Target: adenylyl-sulfate kinase from Cytophagales.

Target sequence: MNKCIWLLGLSGAGKSSISLELKQILISSGLKCLILDGDLLRKGINSNLGFSEADRFENIRRAAELAKLFLEEGYWVIVAMITPMEAMRENNRQILQNQYVEVFVNTPLEICIERDPKGLYQKVKQLEIQYFTGIDSPFEIPKHAHLTVDTAYLSIEESAKLIFNQVIEN

Starting minibinder sequence: SLDEAYERYLAEMPDEDRKYLRIAYEDTRAHGERKGQSEKTQELQFEMIAGKLLLIAQGKSADDYEYTPEQRAYLAQ

Predicted structure:
Amino acid sequence: MNKCIWLLGLSGAGKSSISLELKQILISSGLKCLILDGDLLRKGINSNLGFSEADRFENIRRAAELAKLFLEEGYWVIVAMITPMEAMRENNRQILQNQYVEVFVNTPLEICIERDPKGLYQKVKQLEIQYFTGIDSPFEIPKHAHLTVDTAYLSIEESAKLIFNQVIEN
Amino acid sequence: SLDEAYERYLAEMPDEDRKYLRIAYEDTRAHGERKGQSEKTQELQFEMIAGKLLLIAQGKSADDYEYTPEQRAYLAQ
């Protein structure tokens, strides 16, 4: 059964890098796969959404609906989105049900700030961005994730292989 | 035809979302060629996916999609 592999975690945690490596593994195994990246979704389907609590929830809901649509077409779907609140994750479970695999990309905030791959933490420091998750907007530690990936101890490749082994074994 | 349906939905889809429509189109065509499906079957399959995608792009639910009589007949097979 194909799965929606939902990578959640702070900005800069490694979700995008892990998603790319994981997609390569899935394709190499003969599986159809696509990635839904939160930054790219905000340039398209979610471009009319701001950063209010309601808009952040709607952002996640639309991604789950899109994932469900492509799951029905036989795709494996990787979602790379912060997904900061448990209510969002619970809604994902309702929409995607037994095809939903929640993966916490656990990278400490300090490491995310040091990496700052998108320059976003620098912009927060310069007050160019407000309500940034993990700084002045909350991130709830997931209580029901199917897998936690500790990026302090695992490379991108090791993280993707761990996720792959988890989802292929059911 | 599948190509005519694709062009119609491209016109309605925001530029940034067209990649999802292209994925659905290419997958529908490739599957139809492998299975020997008629062009009409490919068109119906694509229109259902594309219509749901457009609803999602509008902030609605794919569950709100209203099937045409022809699509309902196809699904009943």

All structures, and each edit's effect on binding, were computed rather than measured.

The first trial made the binder edits K19P/D27R/S61D. In helix 2, K19 grazed target L40, while D27 formed a salt bridge with target K32, rested against Y75 and lay near the like-charged E73. Binder loop residue S61 hydrogen-bonded to target E65. The variant was predicted to bind worse, so the starting design remained the template, the best design so far. No reliable binding geometry emerged. Proline may have disturbed the helix, or R27 and D61 may have been repelled by target K32 and E65, respectively.

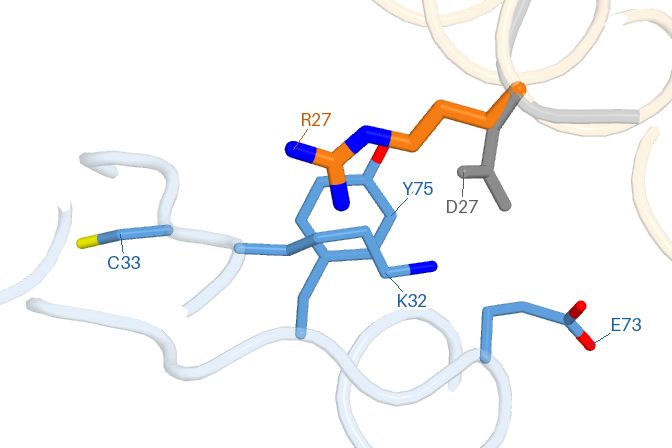
D27R laid onto the template's pose near target K32, C33, E73 and Y75, with the old side chain gray, the new one orange and target residues blue. In every panel, a dashed line is a polar contact in that particular model; a bond that most other predictions lack is treated as absent in the text.

The second trial combined D27W/A57Y, replacing the salt-bridge partner of target K32 and a helix 3 alanine that lightly touched target I45 and R62. The pair was computed to be unfavorable. The variant could not be placed with confidence, but either aromatic ring may have been too bulky for its site.

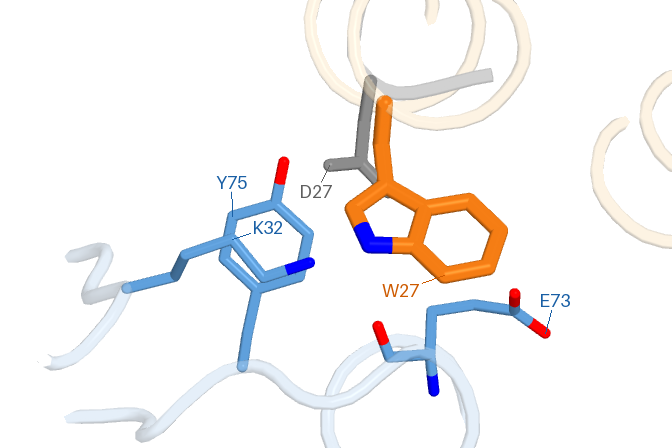
D27W beside target K32, E73 and Y75.

In the third trial, E16F changed a helix 2 glutamate that lay against target K43 and G44. This edit was predicted to weaken binding. The phenylalanine's contacts were uncertain. A flexible, acidic side chain plausibly suited the neighboring lysine better than a hydrophobic ring did.

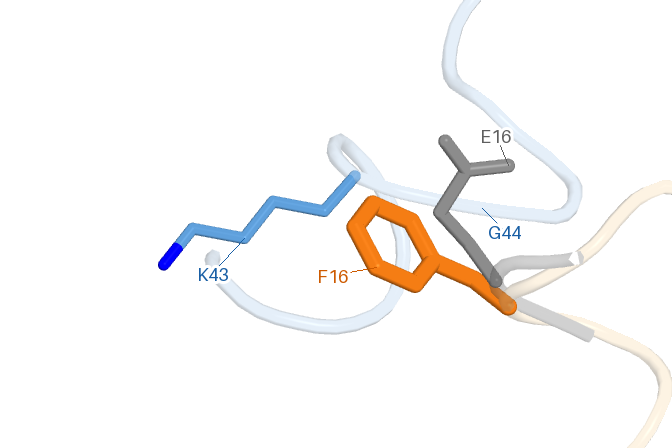
E16F with target K43 and G44.

The fourth trial, I56V, shortened a helix 3 side chain nestled against target I45, E65 and L69. It was predicted to diminish binding. Although the model gave no dependable arrangement, valine's shorter reach probably left this largely hydrophobic site less well filled.

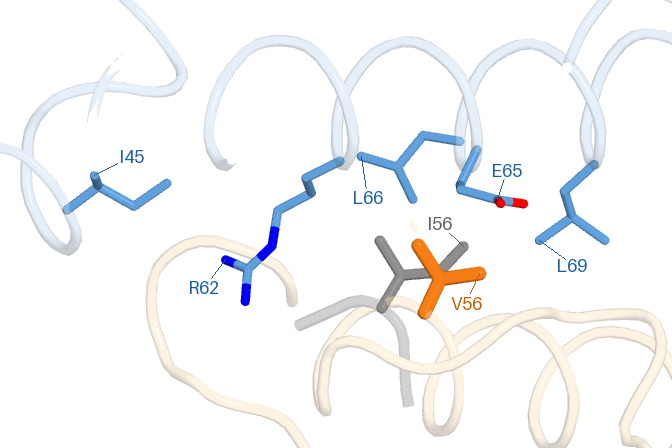
I56V among target I45, R62, E65, L66 and L69.

The fifth trial made I23L/D27N/D63S. Binder I23 sat against target F70 and Y75, D27 paired with target K32, and loop residue D63 brushed target K68. The variant was predicted to bind worse. Its position on the target was unresolved. Altered branching beside the aromatic rings or the removal of negative charges near the lysines could have contributed.

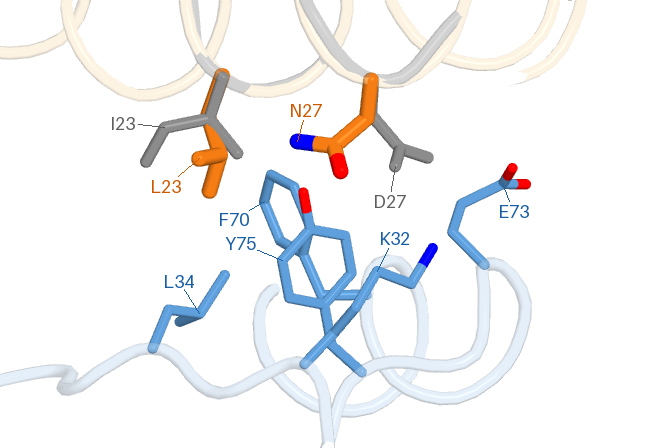
D27N and I23L laid onto the template's pose, with target K32, L34, F70, E73 and Y75.

The sixth trial introduced Q45R/Q58E/A62Q. Neither helix 3 glutamine had a lasting target contact, and loop residue A62 only just reached target E65. Together the edits were predicted to strengthen binding, and all three entered the template. R45 formed a salt bridge with target E73. Q62 hydrogen-bonded to the side chain and backbone of target E65 and leaned on K68 and L69, while binder E58 made no consistent contact. The new interactions at positions 45 and 62 offered a likely explanation, though no edit was tested alone.

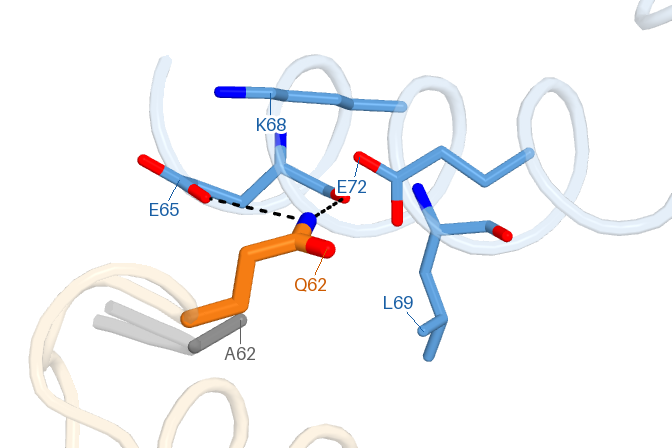
A62Q with target E65, K68, L69 and E72.

In the seventh trial, I49D replaced a helix 3 isoleucine lying against target L69 and E73. The edit was computed to be unfavorable. No trustworthy pose was found, but aspartate presumably gave up hydrophobic contact with the leucine while bringing a negative charge close to the glutamate.

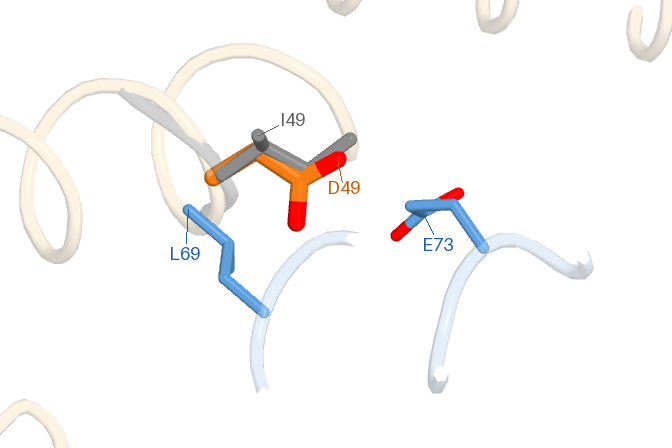
I49D next to target L69 and E73.

The eighth trial tested D27S alone. The aspartate still bridged to target K32, touched Y75 and sat near E73. This variant was predicted to bind better and became the template. S27 kept the contact with target Y75 but had no salt bridge, and binder I56 lost its contact with target I45. Relief of the repulsion from target E73, achieved with a small polar residue, may have outweighed those losses.

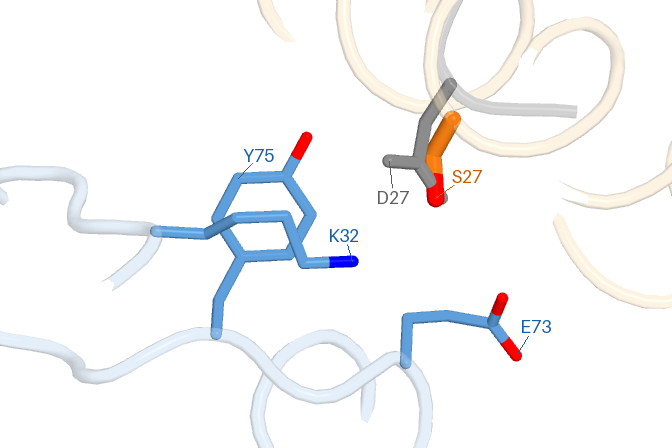
D27S with target K32, E73 and Y75.

The ninth trial, G59Y, changed a loop glycine whose backbone hydrogen-bonded to target R61. It was predicted to weaken binding greatly. The tyrosine's placement could not be established. Glycine allows backbone angles that other residues tolerate poorly, so the edit may have distorted the loop, or the ring may have lacked room.

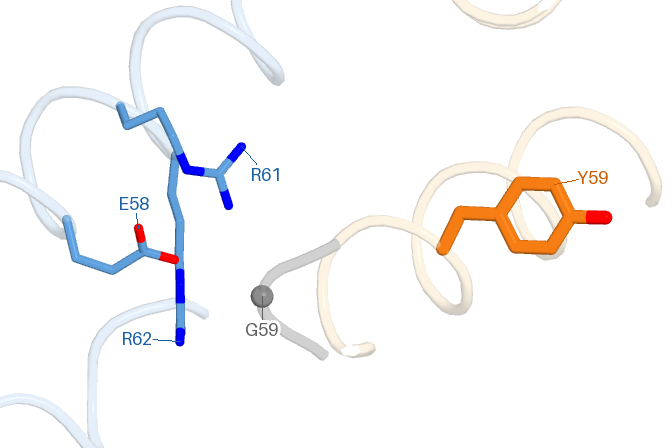
G59Y laid onto the template's pose, near target E58, R61 and R62.

The tenth trial paired S27V/R45K. In the template, S27 touched target Y75 and R45 was salt-bridged to target E73. The variant was predicted to bind far worse. The modelled complex was too uncertain to show why. Valine lacks serine's hydroxyl and adds a branch near the backbone, while lysine has less reach and fewer hydrogen-bond donors than arginine, so either edit could have been responsible.

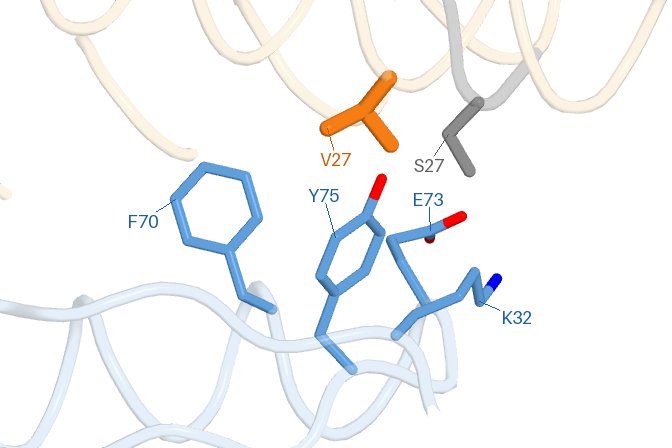
S27V among target K32, F70, E73 and Y75.

In the eleventh trial, Q62K replaced the glutamine that hydrogen-bonded to target E65 and lay against K68 and L69. The edit was predicted to diminish binding. K62 retained the packing and formed a salt bridge with target E72, but it lost the hydrogen bonds and put a positive charge beside target K68. Those costs apparently exceeded the value of the new bridge.

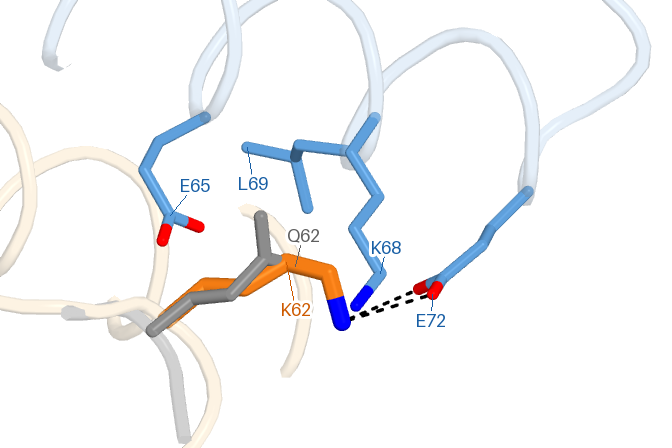
Q62K beside target E65, K68, L69 and E72.

The twelfth trial, A24I, enlarged a helix 2 alanine that scarcely reached target F70. It was computed to be favorable and joined the template. I24 packed against that phenylalanine, although binder I23 lost a contact with target L34 in this model. The larger aliphatic side chain probably buried more of the aromatic ring.

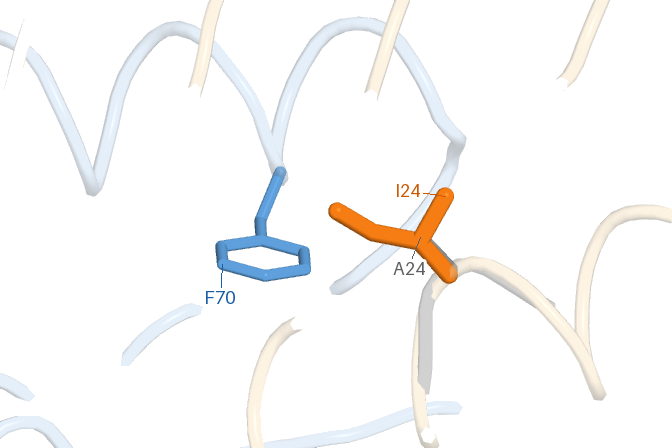
A24I with target F70.

The thirteenth trial made K40R/S61T. K40, in helix 3, had no persistent target contact, and S61 hydrogen-bonded to target E65. The pair was predicted to boost binding, and both edits were carried forward. R40 likewise found no steady partner, while T61 rested against target E65 without the hydrogen bond. Elsewhere, binder S27 gained a hydrogen bond to target E73 and binder A57 settled against target I45, but binder Q62 lost its hydrogen bonds to target E65. A small shift in how the binder sat may have improved the fit, though neither edit could be credited separately.

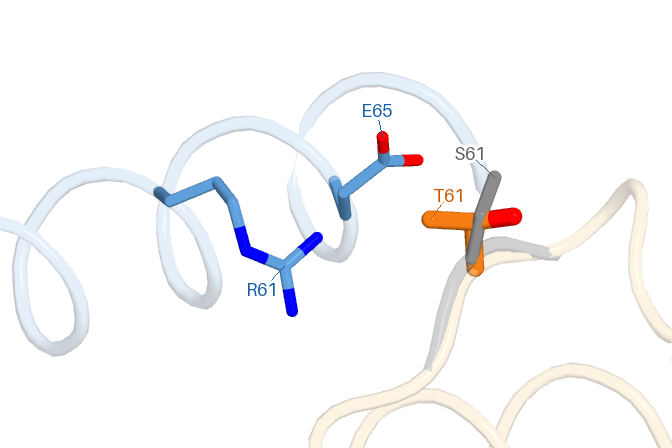
S61T near target R61 and E65.

The fourteenth trial, I49K, returned to the isoleucine that contacted target L69 and E73. This edit was computed to be strongly unfavorable. K49 formed salt bridges with target E72 and E73, and binder T61 and Q62 gained hydrogen bonds to target E65. However, neither position 49 nor binder K52 packed against target L69 any longer, binder I24 left target F70, and binder R45 lost its bridge to target E73. Together with I49D, this suggested that position 49 needed hydrophobic packing that neither charge could replace.

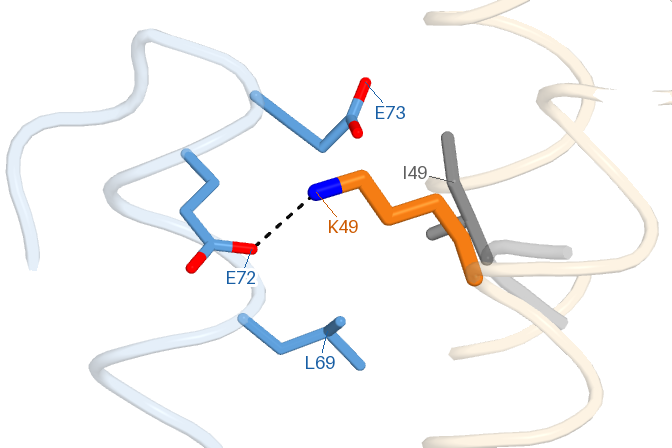
I49K with target L69, E72 and E73.

In the fifteenth trial, K19L replaced the helix 2 lysine that skimmed target L40. The variant was predicted to bind worse, and the template was kept. L19 made no stable target contact, while binder Y20 gained contact with target L41 and binder Q62 hydrogen-bonded to the backbone of target E65. These contacts did not explain the result.

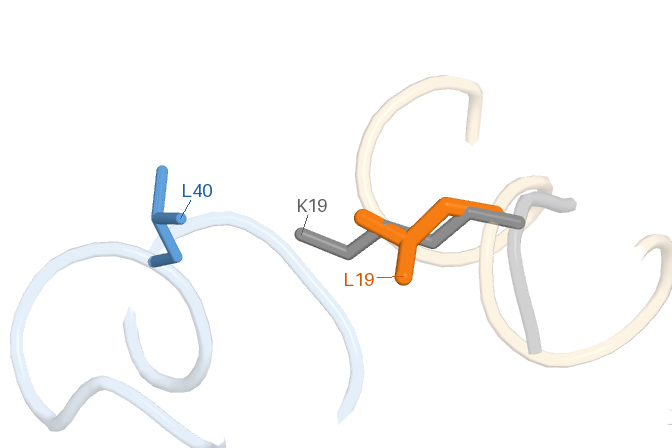
K19L beside target L40.

The best design was the template from the thirteenth trial. It carried A24I/D27S/K40R/Q45R/Q58E/S61T/A62Q, had a confidently modelled interface and was predicted to bind far better than the starting design.

Final sequence: SLDEAYERYLAEMPDEDRKYLRIIYESTRAHGERKGQSERTQELRFEMIAGKLLLIAEGKTQDDYEYTPEQRAYLAQ

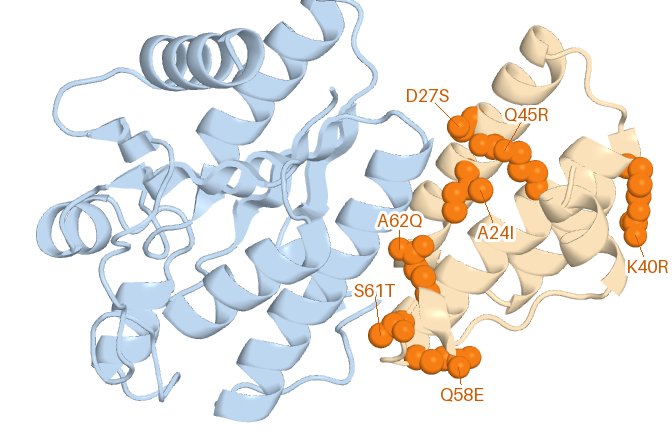
The whole final complex, with the target pale blue, the binder pale orange and side chains that differ from the start shown as orange spheres.

Overall, the predictions favored hydrophobic coverage of the target surface around I45, L66, L69 and F70. From binder helix 2, Y20, I23 and I24 gathered around target F70, with isoleucine preferred over alanine at 24. From helix 3, I49, K52, L53 and I56 covered target L69, with isoleucine preferred over the alternatives tried at 49 and 56. Binder D17 hydrogen-bonded to the backbone of target I45, but like binder Y20, K52 and L53 it was never varied.

Around this core, the predictions favored glutamate at binder position 16, lysine at 19, a small neutral serine at 27 and glycine at 59. Arginine at 45, facing target E73, and threonine at 61, against target E65, were supported only as parts of combined edits, while neutral glutamine was preferred over lysine at 62. The changes to avoid were a charge at 49, a shorter side chain at 56 and an aromatic ring at 16 or 59. New salt bridges did not improve predicted binding when they came at the cost of hydrophobic packing or placed like charges side by side.